# Mutations in a minibinder against Wag31

The target is the cell wall synthesis protein Wag31 from Pseudonocardiaceae.

Target sequence: MALTADEVRNTDFPDSGFGRRGYAKQEVDTLLDRVVRTLSDEDDLTAAEVHHVQFGRPPIGKRGYDEKTVDEFLDRVEDTLLNRTGVTRGAHQVPAARDDSPTVTDAAPVGESVPQRADL

Starting minibinder: SSEEKMREFAEEARKLLIEFARKSAELLEKNIKMGLSKEQIAENTRQEPEVLRRQLLRIAEEVQ

Modelled complex:
Amino acid sequence: MALTADEVRNTDFPDSGFGRRGYAKQEVDTLLDRVVRTLSDEDDLTAAEVHHVQFGRPPIGKRGYDEKTVDEFLDRVEDTLLNRTGVTRGAHQVPAARDDSPTVTDAAPVGESVPQRADL
Amino acid sequence: SSEEKMREFAEEARKLLIEFARKSAELLEKNIKMGLSKEQIAENTRQEPEVLRRQLLRIAEEVQ
């Protein structure tokens, strides 16, 4: 199920566990701000950017966000972004008025139209 | 020194390339497991060279 901008906006992460520094909160928050804007068609963050993201550590003596919880959430973000390029039905859901041509193997996908660009 | 800075850049770039390749294989596997079409996979992976380019540039700026 795809994430919405509101769901991303309302996500909270616990602090890292004892003995673990976690991810720098500001860097995670900055990425999530881009996710929110992208889901609102105001930015162009790509799944590749999310997949390859690297977060720094928090300042000494401070805890970051729990790595596992952040990683799991970003997997959902990535899935959402991947499916956005994969859904080309436009606004459709369509009908498959074209049900005519294909075989059942043609039940594979309908690619999303190309994102505006892969500008990172 | 200039030579020391270049060696530092090369080491960081080498580490980046190795990790990037590993992560790219993971992304491909994820696309396949999600049942995405070949066209979707091509589109999702087409973006990766630009990500790598930007990460390399960031290392170059940080090492300067």

All structures, and all judgments of whether a mutation helps, harms or preserves binding, are computed rather than measured.

## F20Y

F20Y adds a hydroxyl to a ring on the binder's first helix that rests against target H52. When it is introduced, predicted binding improves, and this variant becomes the baseline, the design on which further mutations are made. Y20 still meets H52, while binder K30 gains a salt bridge to target D75 and loses its packing against E78. The local contacts do not explain the gain.

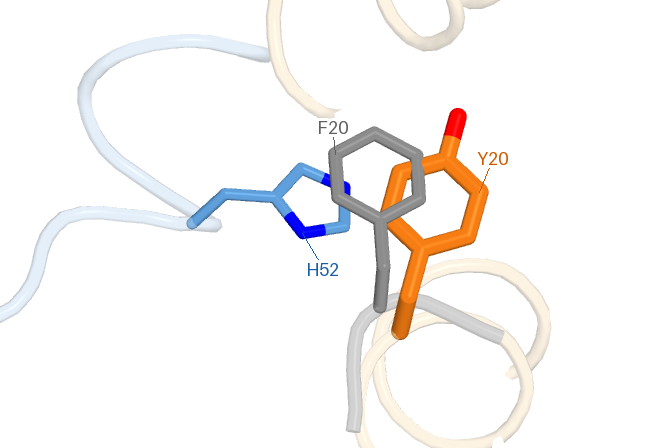
F20Y beside target H52, with the old side chain gray, the new one orange and target residues blue. In every panel, a dashed line is a polar contact in that particular model; the text counts only contacts that most of the models share.

## Q55F

Q55F replaces a second-helix glutamine that hydrogen-bonds to the backbone of target H52. Swapped into the baseline, it impairs modelled binding and is dropped. The binder shifts, and F55 only grazes target Q54. The ring cannot replace the hydrogen bond, which probably accounts for the loss.

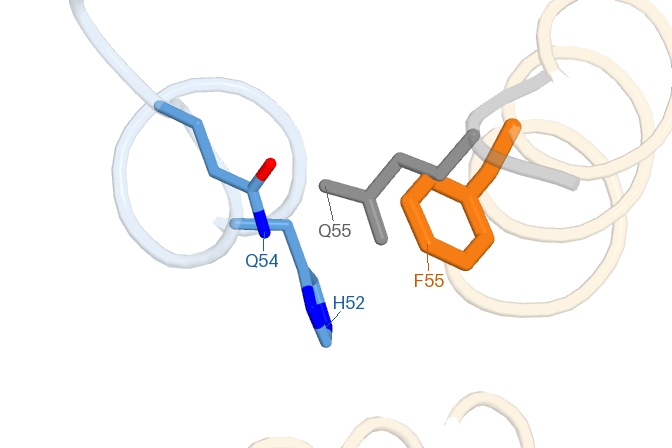
Q55F with target H52 and Q54.

## S24N + Q55F

Here Q55F is paired with S24N, at a first-helix serine that brushes target H52. We would expect much weaker binding than the baseline's, and neither mutation is kept. No reliable pose emerges. Q55F is already unfavorable alone; the larger asparagine may add crowding near H52.

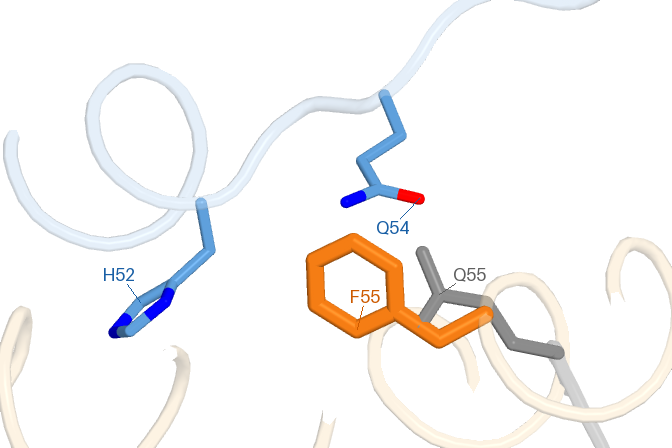
Q55F in the double variant, with target H52 and Q54.

## N44K + Q47W

On the binder's second helix, N44 lies against target L82 and T85 and hydrogen-bonds to T85, while Q47 touches and hydrogen-bonds to target T46. When N44K + Q47W is introduced, predicted binding declines sharply, and the baseline stands. The binder cannot be placed with confidence. Both larger side chains may disrupt the threonine contacts, but their effects cannot be separated.

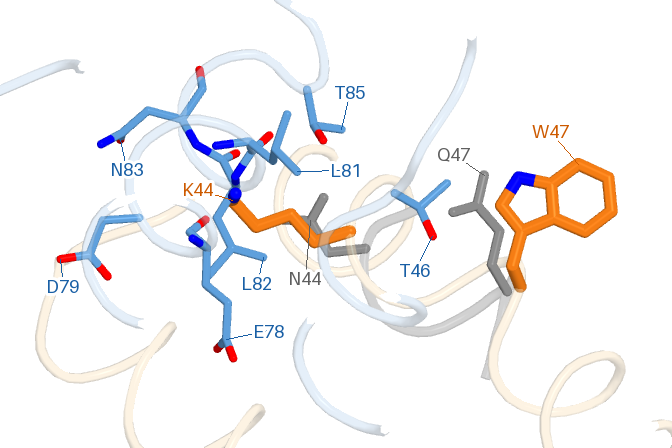
N44K + Q47W laid onto the baseline pose, near target T46, L82 and T85.

## L27A

L27A shortens a first-helix leucine nestled against target A48, H51 and L82. The change weakens computed binding and is set aside. A27 reaches only H51, and although binder K30 now leans on target E78, the small methyl group probably leaves a hydrophobic patch underfilled.

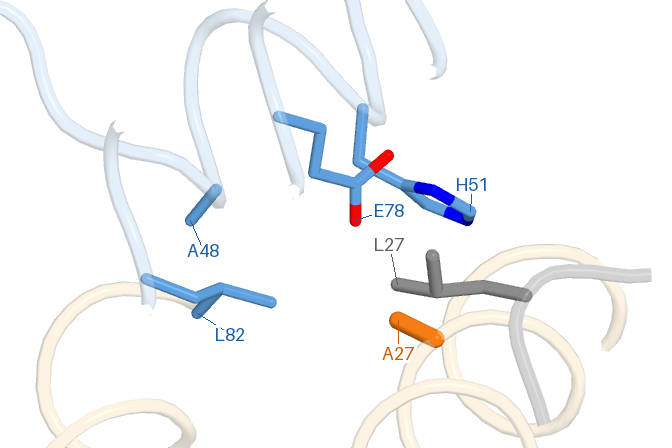
L27A with target A48, H51, E78 and L82.

## K30D

K30D reverses the charge of a first-helix lysine that forms salt bridges with target D75, E78 and D79, hydrogen-bonds to the D75 backbone and touches L82. Binding is expected to be far weaker than the baseline's, so lysine stays. No dependable pose is found, plausibly because the acidic cluster repels aspartate.

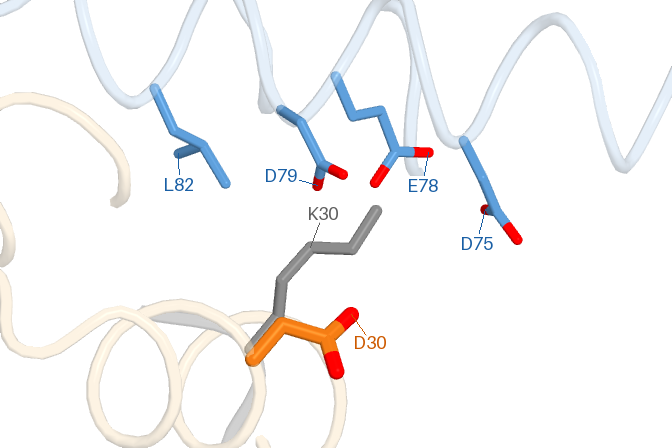
K30D laid onto the baseline pose, with target D75, E78, D79 and L82.

## L27T

L27T puts a small polar residue where the binder's leucine meets target A48, H51 and L82. With it, modelled binding falls steeply, and the baseline is unchanged. T27 touches L82 and hydrogen-bonds to target E78, while binder E26 and Q40 gain hydrogen bonds to target H51 and the N83 backbone, respectively. These polar contacts apparently cannot replace the lost nonpolar packing.

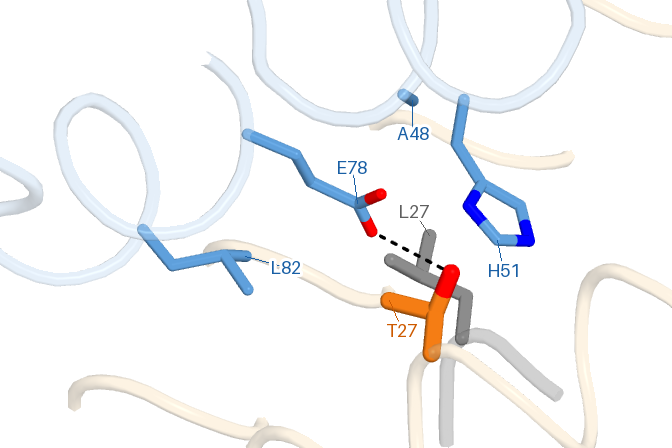
L27T with target A48, H51, E78 and L82.

## N44V

N44V removes the binder amide that sits against target L82 and hydrogen-bonds to T85. Swapped into the baseline, it severely impairs predicted binding and is discarded. The resulting pose is uncertain, but valine has no side-chain hydrogen-bonding group, and its branched shape may fit poorly.

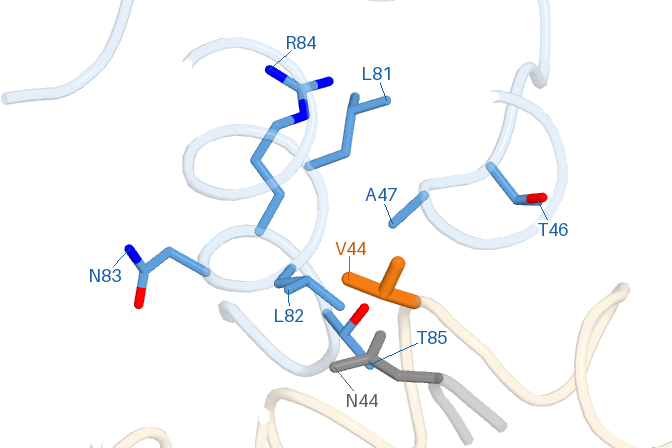
N44V laid onto the baseline pose, near target L82 and T85.

## V51T

V51T exchanges a methyl for a hydroxyl where the second helix presses against target E49 and H52. We would expect weaker binding than the baseline's, so valine stays. The pose moves, and T51 only skims both residues, suggesting that a nonpolar surface fits better. New contacts appear, including a salt bridge from binder R58 to target E27, but binder K30 loses its bonds to target D75, and binder M34 leaves target D79.

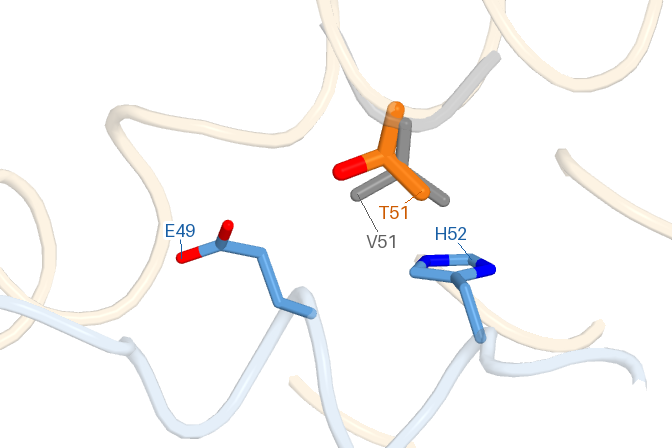
V51T with target E49 and H52, the baseline binder laid onto the variant's pose.

## M34H + N44F

M34H alters a first-helix methionine lying across target D79 and L82, and N44F removes the amide bonded to target T85. When both are introduced, computed binding declines greatly, and neither is retained. In a shifted pose, H34 scarcely reaches D79, while F44 contacts target A47, A48 and L82. Binder K23 and K30 lose hydrogen bonds to the target backbone, so the pair may dislodge the first helix.

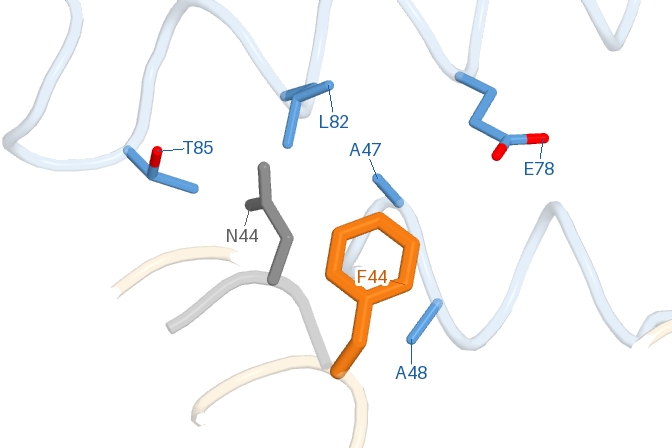
N44F in the double variant, with target A47, A48, L82 and T85.

## L27F

L27F places an aromatic ring where the binder's leucine contacts target A48, H51 and L82. The change boosts predicted binding and joins F20Y in the baseline. F27 keeps those partners and adds target A47 and E78, although binder E43 loses contact with target T85. The ring probably fills the patch more completely, consistent with the losses for alanine and threonine.

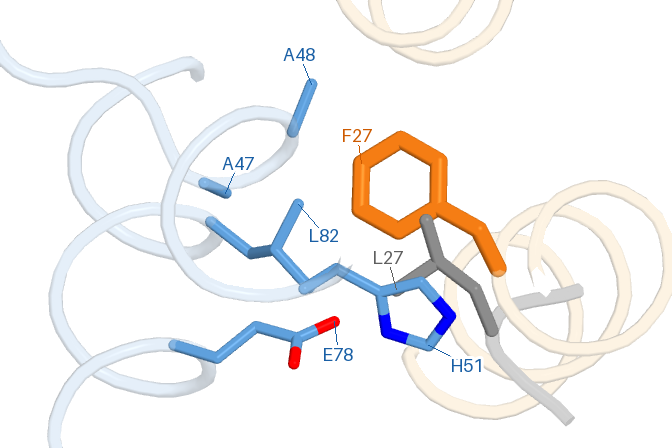
L27F with target A47, A48, H51, E78 and L82.

## N31Q

N31Q adds one methylene to a first-helix asparagine that just reaches target L82. For this variant, we would expect far weaker binding than the baseline's, and it is not adopted. There is no trustworthy pose, so contacts cannot explain why this small change costs so much.

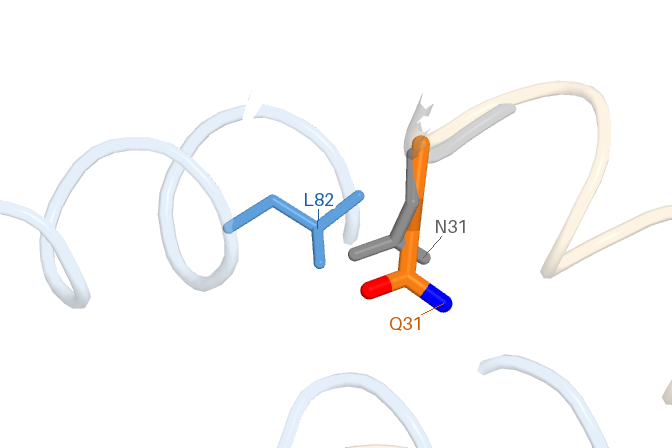
N31Q laid onto the baseline pose, beside target L82.

## N44D

N44D gives a negative charge to the binder residue lying against target L82 and T85. When it is introduced, modelled binding drops sharply, and asparagine stays. The binder's placement is unresolved. Since aspartate has nearly the same shape, this result and N44V together suggest that the neutral amide matters.

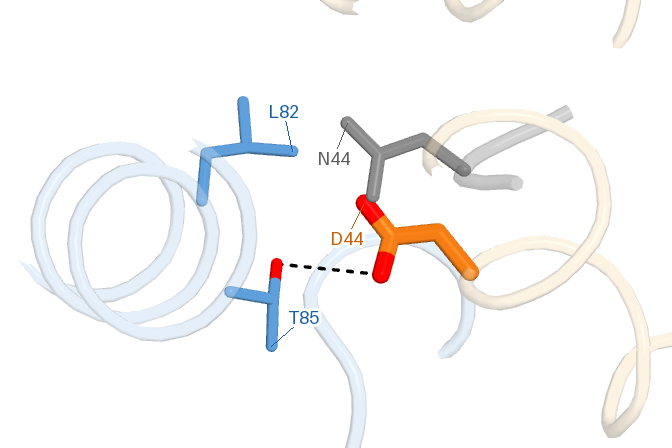
N44D with target L82 and T85.

## L16S

L16S shrinks a first-helix leucine in glancing contact with target Q54. Swapped into the baseline, it leaves predicted binding about the same and is not carried forward. The pose shifts, S16 has no persistent target contact, and binder E43 regains target T85. The leucine seems to contribute little to the interface.

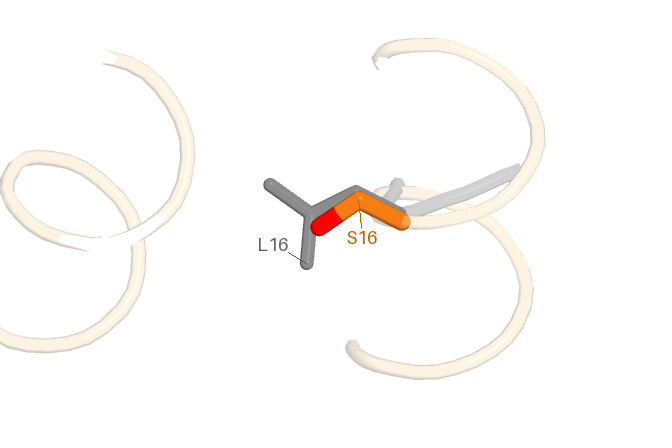
L16S, with the baseline binder laid onto the variant's pose.

## Y20F + N31Q

Y20F removes the hydroxyl from the binder ring against target H52, while N31Q lengthens the amide at the edge of target L82. We would expect stronger binding than the baseline's, and both mutations are carried forward alongside F27. The binder shifts, with F20 still against H52 and Q31 now settled onto L82. Because N31Q is strongly unfavorable with Y20 present, the positions appear coupled; perhaps phenylalanine permits a pose that accommodates glutamine.

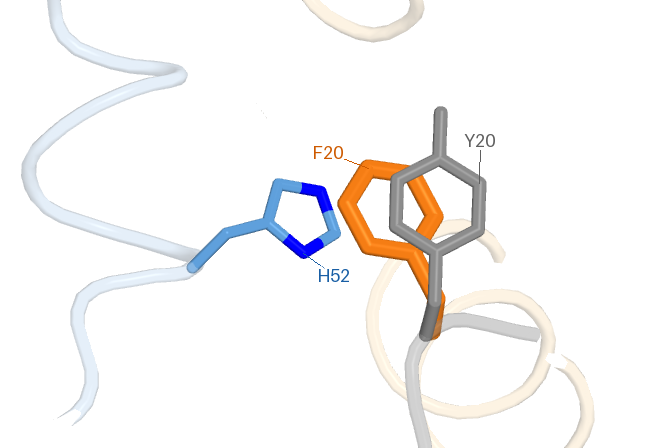
Y20F in the double variant, beside target H52.

## E26H

E26H replaces a first-helix glutamate that lightly touches target H51. When it is introduced, computed binding holds steady, and the baseline keeps glutamate. H26 makes fuller contact with H51, but that contact apparently adds little.

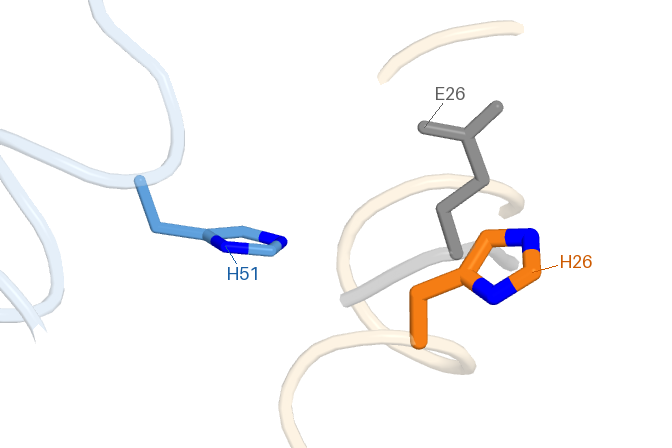
E26H beside target H51.

## R54K

R54K changes a second-helix arginine that forms a salt bridge with target E49. The swap does not appreciably alter predicted binding, and arginine is retained. K54 makes only marginal contact with E49, suggesting that the bridge is dispensable, at least while the positive charge remains.

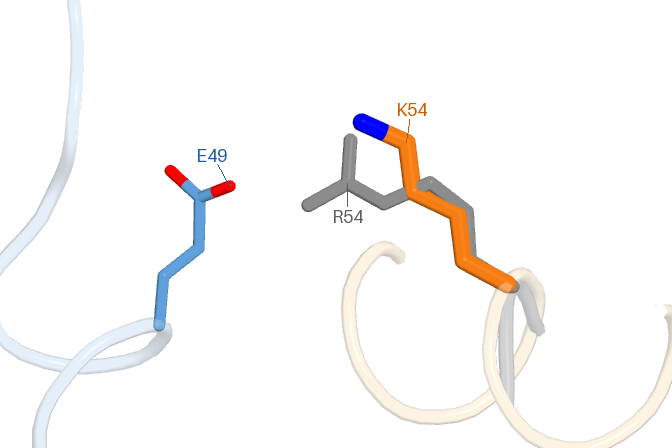
R54K beside target E49, the baseline binder laid onto the variant's pose.

## L16Q

L16Q puts an amide where the binder's leucine grazes target Q54. Binding is expected to be on par with the baseline's, and the mutation is not kept. Q16 hydrogen-bonds to Q54, but a bond at the rim may merely replace one with water. As with serine, the position appears tolerant.

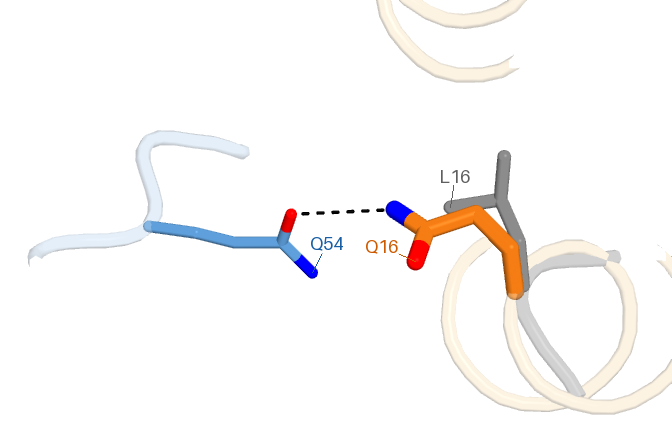
L16Q beside target Q54, the baseline binder laid onto the variant's pose.

## What the predictions favor

The best design is the Y20F + N31Q variant, which differs from the start by L27F + N31Q because position 20 has returned to phenylalanine. It is predicted to bind far better than the start, with a confidently modelled interface.

Final sequence: SSEEKMREFAEEARKLLIEFARKSAEFLEKQIKMGLSKEQIAENTRQEPEVLRRQLLRIAEEVQ

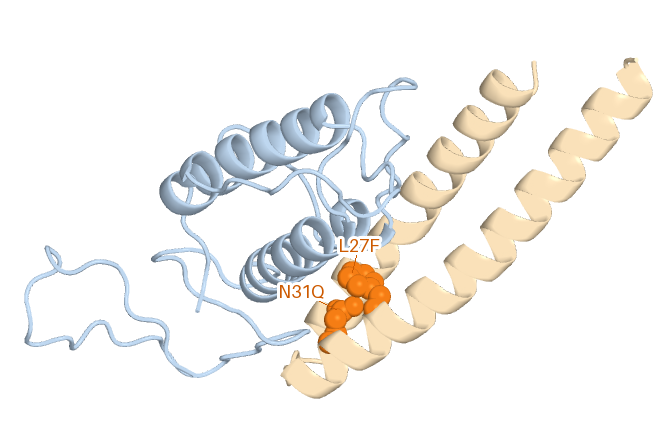
The final complex, with the target pale blue, the binder pale orange and the side chains from L27F + N31Q as orange spheres.

On the binder's first helix, the predictions favor a large hydrophobic residue at 27, with phenylalanine covering target A47, A48, H51, E78 and L82. Beside it, they favor a positive K30 facing target E78 and D79. An aromatic ring at 20 meets target H52 and is best chosen together with position 31: glutamine against target L82 is favored with F20 but strongly disfavored with Y20.

On the second helix, they favor a neutral amide at 44 for target L82 and T85, a nonpolar valine at 51 against target E49 and H52, and glutamine at 55 to hydrogen-bond to the H52 backbone. Binder positions 16, 26 and 54 tolerate the substitutions tried, without predicted benefit. The changes to avoid are small or polar residues at 27, a negative charge at 30, loss of the amide at 44, a hydroxyl at 51 and phenylalanine at 55.